The target was a NADAR domain-containing protein.

Target sequence: MSDYVFFWGHTGDGKSLGKEVFSQWFPASFQADGRIFSTTEQWMMFQKAVLFKDNHTASLILREPDPKKIKALGRKVKNFDEKTWDKYKYAIVLKGNYLKFTQNRKLLQVLLSYEGKTFVEASPYDKVWGIGLRATDKRALTETTWQGENLLGKALTKIANDLKDMY

Starting minibinder sequence: DEDFEEAIDRFVTLAMLQALARMIANSKSSPESIRFGLKLLRVFMRLFRKYFGKNPSPFDDVEKLMKKLDQKDAKRVKQ

This is the structural model for those sequences.
């Protein structure tokens, strides 16, 4: 009955690749524009720094392997304008996830194994990329009661639908 | 807004087509990678037709690359 795949967190159960692969913090190397990124968090924060012409912070992000520290660097991007970021943030994350899953075939197989499902980031804290609710909250079962935009889930759902015939 | 979301899809589709074309033009790829890249290219070309209602401006160049990849792939499979 559930048309949803709830995910949150980048740590697996230690047995096989699962929903942790959908996290922006999950280690997944991919190449773009002659550079190698280790997570889509690194990609997103790098593109944010470039968007606001903060080349110093962009270079720090490229050298930082820890997604927690990368997120902190992203909060320090100079000349930040929320309206401009809101305009481009979804396209940036969508492109980064296309690159991640098209360059990592085992991860693409996990993504495509949820055929017909809608991906939902059940983060109680993130109302932009997730729904602002844990998966156990009954309000998570109906989109009209979500407390966030689920933009990461939206991106993953689109990518899975676009690539469903690749396998 | 539907118009805004479609504009984003168009932009990302064009960016991915360009990235794939550059990757496939690099002749260092294995036969498996060429096969996978060809499938991806066909997917993004189909998305372009969906969002723009016609083939992209560089469509003939992309078709030439796909044909070259098919010939290269078939040659490797037979060997």
């Amino acid at each position: 009955m559930s048309d949803y795949v709830f995910f949150w967190g980048h740590t697996g159960d230690g047995k096989s690749l699962g929903k942790e692969v959908f996290s922006q913090w999950f280690p997944a190397s991919f190449q773009a524009d002659g550079r190698i990124f280790s997570t889509t968090e690194q990609w997103m924060m790098f593109q944010k720094a470039v968007l606001f012409k903060d080349n110093h912070t962009a270079s720090l992000i490229l050298r930082e392997p820890d997604p927690k520290k990368i997120k902190a660097l992203g909060r320090k991007v100079k000349n930040f304008d929320e309206k401009t970021w809101d305009k481009y943030k979804y396209a940036i994350v969508l492109k980064g996830n296309y690159l991640k899953f098209t360059q990592n075939r085992k991860l693409l197989q996990v993504l495509l194994s949820y055929e017909g499902k809608t991906f939902v980031e059940a983060s109680p804290y993130d109302k932009v990329w997730g729904i602002g609710l844990r998966a156990t909250d009954k309000r998570a079962l109906t989109e009209t009661t979500w407390q966030g935009e689920n933009l990461l889930g939206k991106a993953l759902t689109k990518i899975a639908n676009d690539l469903k015939d690749m396998y | 807004d539907e118009d805004f979301e479609e504009a984003i899809d168009r932009f990302v589709t064009l960016a991915m087509l360009q990235a794939l074309a550059r990757m496939i033009a690099n002749s260092k790829s294995s036969p498996e990678s060429i096969r996978f890249g060809l499938k991806l290219l066909r997917v993004f070309m189909r998305l372009f037709r969906k969002y723009f209602g016609k083939n992209p401006s560089p469509f003939d160049d992309v078709e030439k690359l796909m044909k070259k990849l098919d010939q290269k792939d078939a040659k490797r499979v037979k060997q």

All structures and effects on binding described here were computed predictions, not measurements.

## Round 1: position 51

The first substitution was Y to F at position 51, in the binder's second helix, where the tyrosine formed a hydrogen bond with target K158. The variant was predicted to bind much less tightly than its parent, the starting design, which was retained. It could not be placed reliably on the target. Phenylalanine lacks the hydroxyl, so this early interface may have depended on that bond.

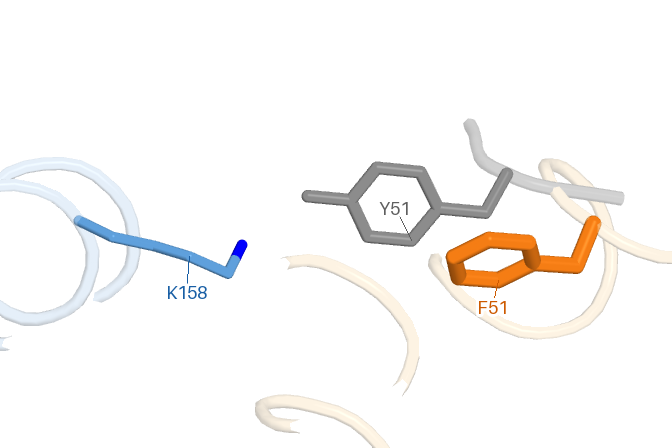
Y to F at position 51, laid onto the parent's pose near target K158, with the old side chain gray, the new one orange and target residues blue. Only one of the repeated predictions is pictured each time, with dashes for its possible hydrogen bonds; only those that persist from model to model count as bonds in the text.

## Round 2: position 19

A to S at position 19 changed a first-helix residue that had no lasting contact with the target. The modelled complex appeared as stable as the parent's, and the substitution was not kept. S19 only grazed target L99, apparently offering little for its added hydroxyl.

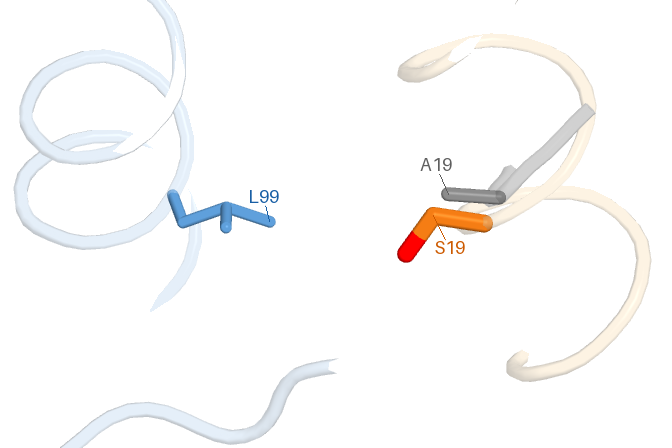
A to S at position 19, beside target L99.

## Round 3: position 16

M to I at position 16 replaced a first-helix methionine that lay against target Y98 and L99. The substitution was predicted to lower affinity and was discarded. No dependable binding pose emerged. Isoleucine is also hydrophobic, but it is shorter and branched, and probably could not reproduce the fit of the flexible methionine.

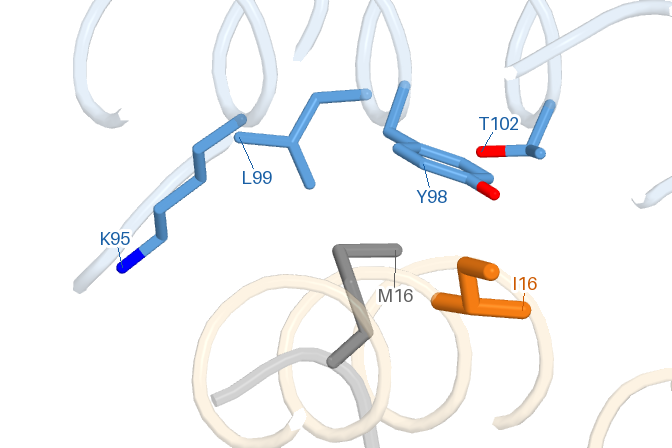
M to I at position 16, among target K95, Y98, L99 and T102.

## Round 4: positions 12 and 39

V to A at position 12 was paired with K to Y at position 39. Binder V12 had nestled among target A91, L94, K95 and Y98, while K39 leaned on target M166. Predicted binding was far weaker, so the parent stayed. The variant's placement was uncertain. Shrinking the well-surrounded valine could have left a cavity, although the bulky tyrosine might also have been responsible.

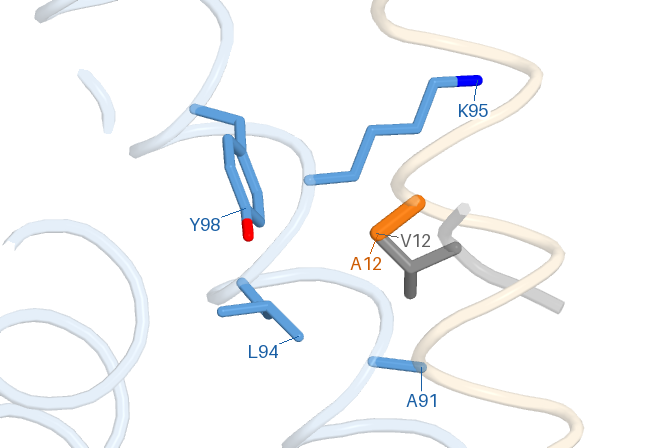
V to A at position 12, among target A91, L94, K95 and Y98.

## Round 5: positions 39 and 47

K to M at position 39 and L to N at position 47 altered second-helix residues that rested on target M166 and D162, respectively. Carrying both, the modelled complex appeared much less stable, and the pair was dropped. The binder found no well-defined pose. The lost lysine charge or asparagine's short reach and poor helix propensity might have contributed, but these effects were not separated.

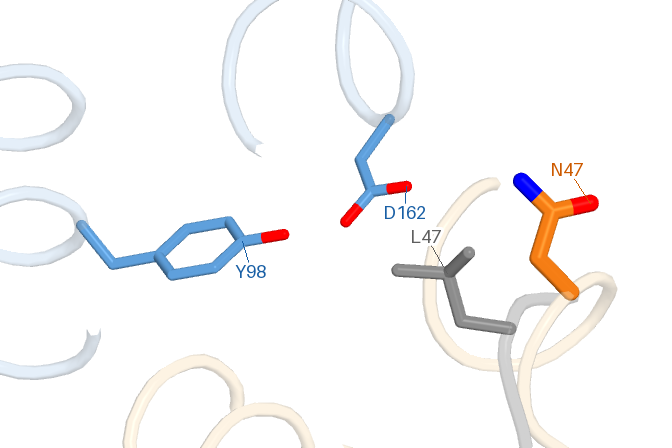
L to N at position 47, near target Y98 and D162.

## Round 6: positions 16, 36 and 40

This round combined M to F at position 16, F to Q at position 36 and L to H at position 40. Binder M16 had touched target Y98 and L99, F36 had covered target R105, L108 and M166, and L40 had met target T102 and M166. The set was predicted to lower affinity sharply and was rejected. No reliable complex was obtained. Putting polar groups into a largely hydrophobic patch was a plausible cause, as was the rigid ring at position 16.

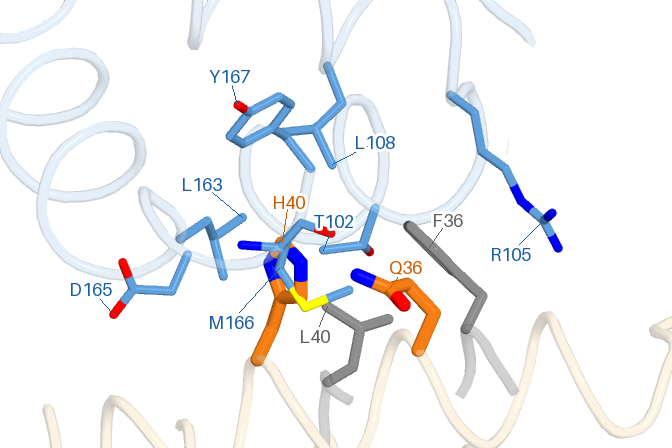
F to Q at position 36 and L to H at position 40, laid onto the parent's pose near target T102, R105, L108, L163 and M166.

## Round 7: position 11

F to Y at position 11 added a hydroxyl to a first-helix ring that made no persistent target contact. The variant was predicted to bind more tightly and became the parent. Y11 made no persistent contact either, so the contacts did not explain the gain.

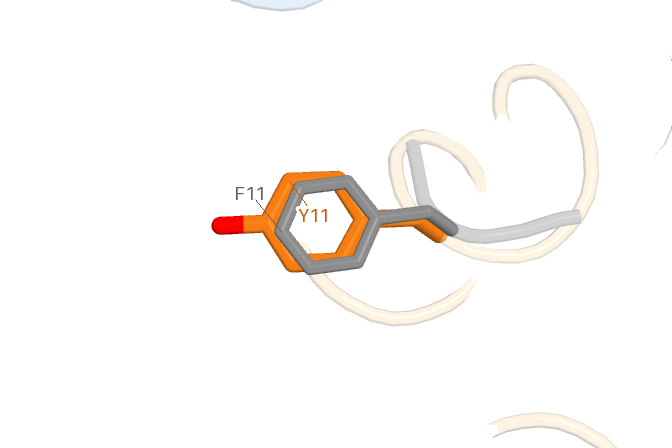
F to Y at position 11, with no target residue close enough to be drawn.

## Round 8: positions 4, 36 and 43

F to R at position 4 came with F to Y at position 36 and V to I at position 43. Binder F4 had rested on target K87, F36 had lain over target R105, L108 and M166, and V43 had only brushed target D162, L163 and M166. The modelled complex appeared more stable than the parent's, and all three were carried forward.

In a shifted pose, Y36 stayed against target R105 and M166 and formed a hydrogen bond to the backbone of target T102. I43 settled onto target M166, while R4 found no regular partner. Binder M16 also reached target T102, and V12 left target A91. The new hydrogen bond and fuller packing may both have helped, but no substitution was tested alone.

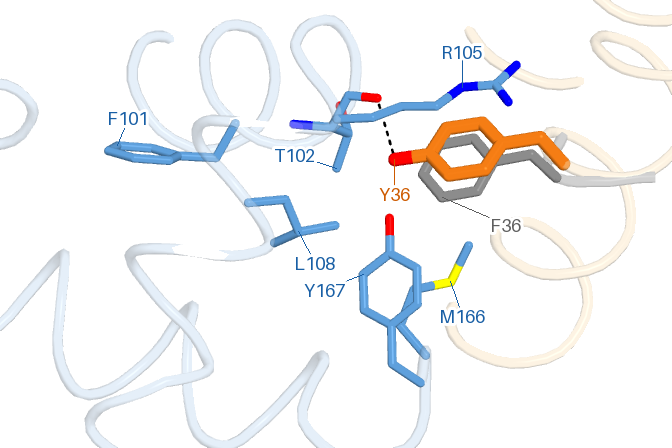
F to Y at position 36, near target F101, T102, R105, L108 and M166.

## Round 9: positions 9 and 18

D to F at position 9 and Q to T at position 18 both fell in the first helix. Binder D9 had formed a salt bridge with target K158, whereas Q18 had no settled contact. The pair was predicted to be strongly affinity-lowering and was set aside. The variant lacked a trustworthy pose. Loss of the charge pair was the likelier cause, although threonine could also have weakened the helix.

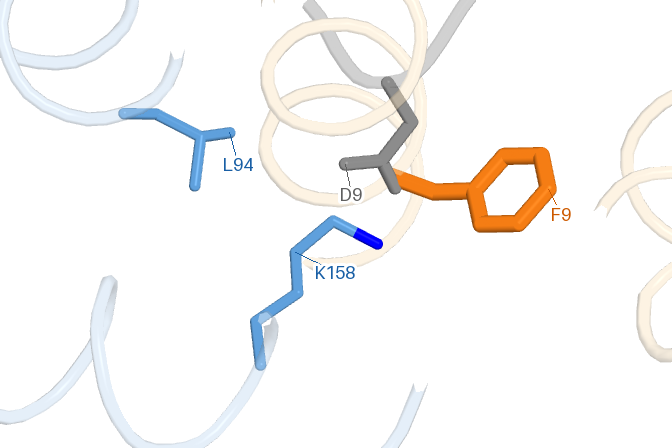
D to F at position 9, laid onto the parent's pose near target L94 and K158.

## Round 10: positions 8 and 44

I to A at position 8 was combined with F to M at position 44. Binder I8 had contacted target Y90 and A91, and F44 had contacted target Y98 and L163. The variant was predicted to bind far less tightly, leaving the parent in place. The pose moved, with A8 retaining only target A91 and M44 only target Y98. Reduced hydrophobic coverage on both helices probably accounted for the loss, in unknown shares.

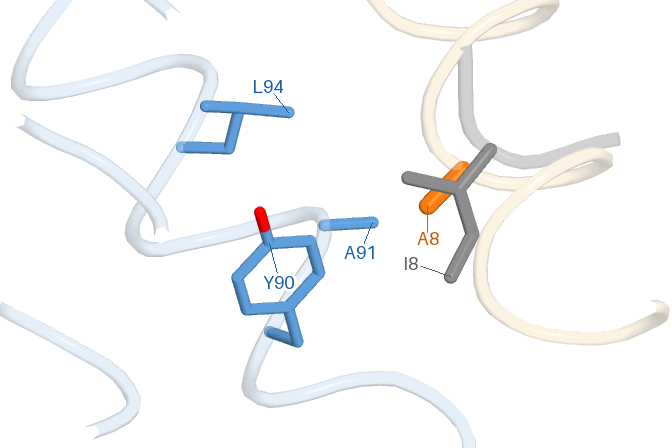
I to A at position 8, near target Y90, A91 and L94.

## Round 11: position 16

M to F at position 16 was now tried alone, where the methionine touched target Y98, L99 and T102. The modelled complex appeared much less stable than the parent's, and methionine was kept. The variant had no convincing placement. Together with round 3, this suggested that the site required a particular shape as well as a hydrophobic side chain.

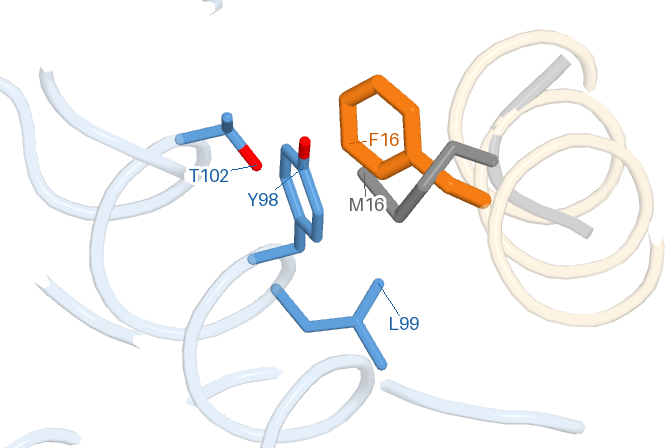
M to F at position 16, beside target Y98, L99 and T102.

## Round 12: positions 32, 46 and 69

The substitutions were E to D at position 32, R to I at position 46 and L to R at position 69. Binder E32 and R46 had formed salt bridges with target R105 and D165, respectively, while L69, in the third helix, had no regular target contact. Predicted affinity fell steeply, and none was kept. The binding pose was left unresolved. Shortening the acid, removing the positive charge at position 46 or disturbing the binder's fold at position 69 could each have contributed.

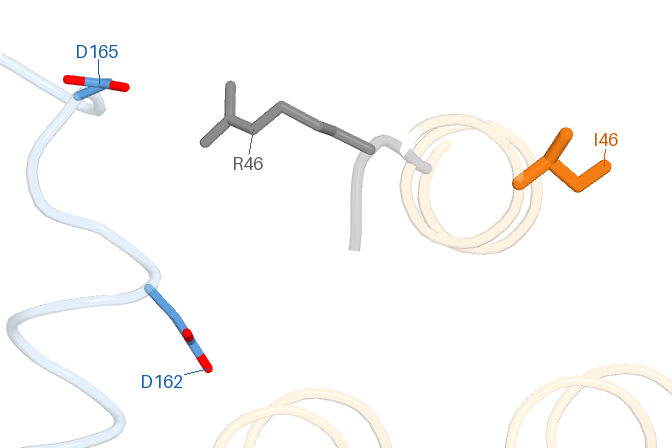
R to I at position 46, laid onto the parent's pose near target D162 and D165.

## Round 13: positions 33 and 47

S to D at position 33 accompanied L to K at position 47. Binder S33 had just reached target R105, and L47 had lain against target D162. The variant was predicted to bind more tightly and replaced the parent.

D33 formed a salt bridge with target R105, and K47 formed one with target D162 while still lying against it. The pose shifted, bringing binder Y11 onto target A91 and Y36 against target T102. The new charge pairs, which were not tested separately, apparently outweighed several costs. Binder K47 sat near the like-charged target K158, and binder D9 near target D162. The bridge from binder R46 to target D165 disappeared, as did the hydrogen bond from binder Y51 to target K158, which therefore seemed dispensable in this pose.

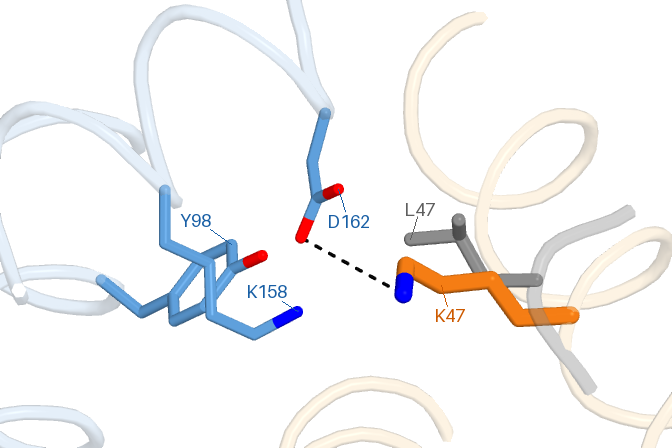
L to K at position 47, near target Y98, K158 and D162.

## Round 14: positions 19, 45 and 77

A to S at position 19 returned, with M to I at position 45 and V to I at position 77. Binder A19 had skimmed target L99, and the other two had no lasting target contacts. The modelled complex appeared about as stable as the parent's, which was retained. S19 formed a hydrogen bond with target Q103, while neither isoleucine engaged the target. A bond at the rim may have done little more than replace one to water.

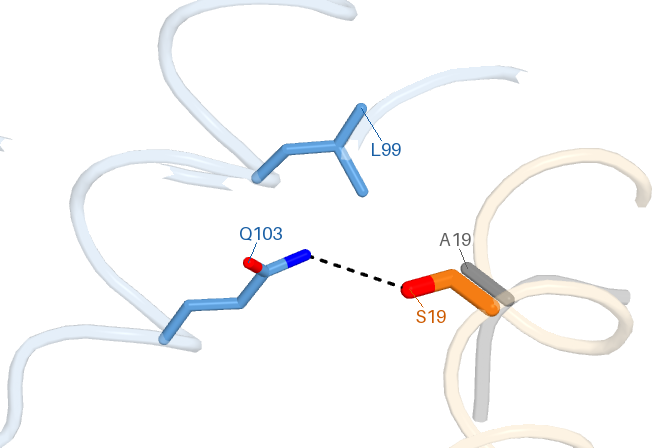
A to S at position 19, near target L99 and Q103.

## Round 15: position 40

L to V at position 40 shortened a second-helix side chain seated among target T102, L163 and M166. The substitution was predicted to lower affinity greatly and was not adopted. V40 kept target T102 and M166 but no longer reached L163. Binder R22 gained contact with target Q31, but binder K47 lost its salt bridge to target D162. Leucine's extra length probably filled the hollow and steadied the helix against the target.

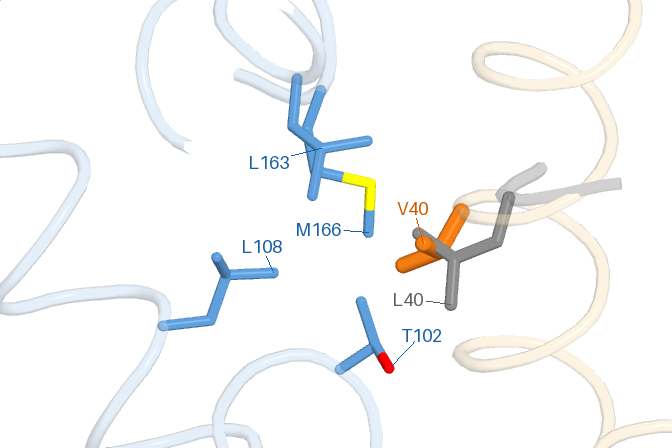
L to V at position 40, among target T102, L108, L163 and M166.

## Round 16: positions 16 and 19

M to L at position 16 was paired with A to S at position 19. Binder M16 had spanned target Y98, L99 and T102, with A19 at the edge of target L99. The variant was predicted to bind much less tightly and was discarded.

L16 held only target Y98, and S19 formed a hydrogen bond with target T102. Binder V12 and A15 left target K95, while A15 met target Y98 and L99 and binder Q18 formed a hydrogen bond with target D33. Because the serine had been tolerated before, the likelier cause was that leucine, like isoleucine and phenylalanine, could not match methionine's long, unbranched shape.

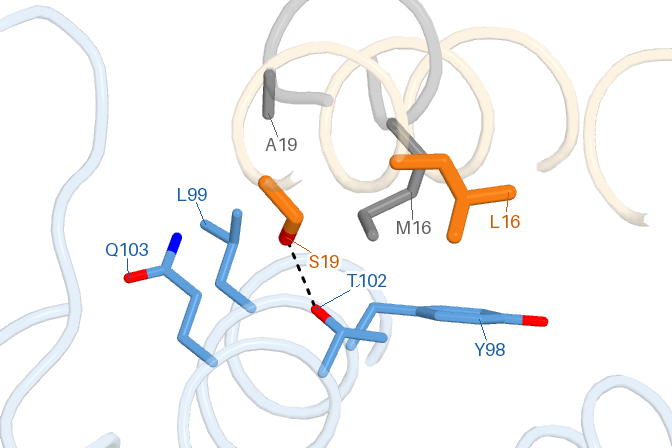
M to L at position 16 and A to S at position 19, near target Y98, L99, T102 and Q103.

## Round 17: position 22

R to Y at position 22 changed a first-helix residue in glancing contact with G34, in a target loop. The modelled complex appeared less stable, and the parent was kept. Y22 merely brushed target Q31. Binder K39 gained a hydrogen bond to the backbone of target M166, but binder Y11 lost target A91 and K95, and K47 no longer lay against target D162. The cost seemed to be indirect, arising from looser packing elsewhere.

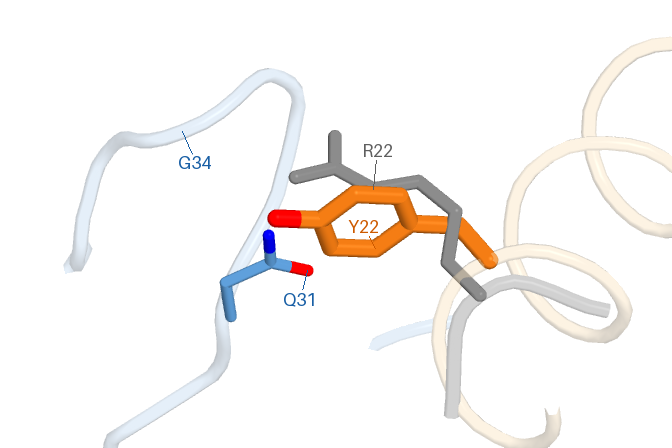
R to Y at position 22, near target Q31 and G34.

## Round 18: positions 1 and 2

D to H at position 1 and E to L at position 2 replaced acidic residues at the binder's N-terminus, neither in sustained contact with the target. The pair was predicted to preserve affinity and was not carried forward. The new residues did not engage the target either, which probably explained the neutral outcome.

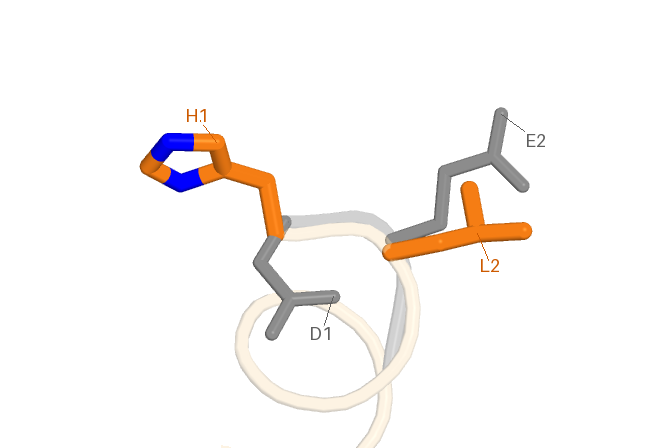
D to H at position 1 and E to L at position 2, with no target residue close enough to be drawn.

## What the predictions favored

The best design was the one from round 13: DEDREEAIDRYVTLAMLQALARMIANSKSSPEDIRYGLKLLRIFMRKFRKYFGKNPSPFDDVEKLMKKLDQKDAKRVKQ

It differed from the start by R4, Y11, D33, Y36, I43 and K47. It was predicted to bind far more tightly than the starting design, with a confidently modelled interface.

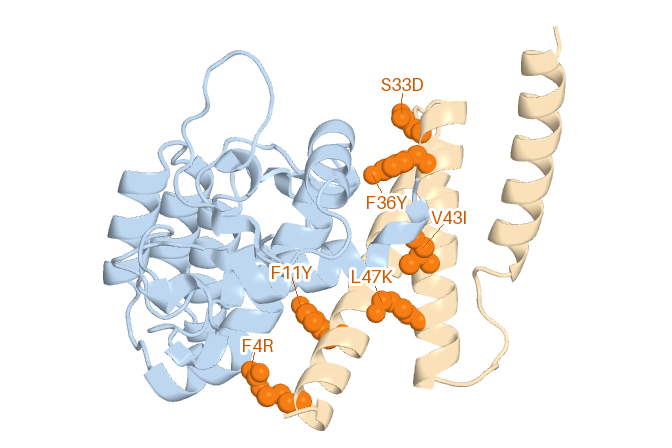
The whole final complex, with the target pale blue, the binder pale orange and side chains that differ from the start as orange spheres.

The predictions favored close hydrophobic packing from two binder helices. On the first, I8 covered target Y90 and A91, V12 fitted among target L94, K95 and Y98, and the flexible M16 spanned target Y98, L99 and T102. On the second, L40, I43 and the aromatic F44 together covered target Y98, T102, L163 and M166, with binder K39 also resting on M166. Tyrosine suited binder position 36, where it combined packing with a hydrogen bond to the backbone of target T102. Binder Y11 ended against target A91 and K95, and R4 formed a hydrogen bond to the backbone of target K87.

Around this core, the predictions favored complementary charges: acids at binder positions 9 and 33 for target K158 and R105, and lysine at position 47 for target D162. The clearest things to avoid were replacing binder M16 with a branched or aromatic residue and shortening L40. Removing the hydroxyl of binder Y51 in the starting design and placing tyrosine at position 22 were also disfavored. Smaller residues at positions 8, 12 and 44, polar replacements for the hydrophobic groups at 36 and 40, and loss of the acid at 9 fared poorly too, though only in combinations.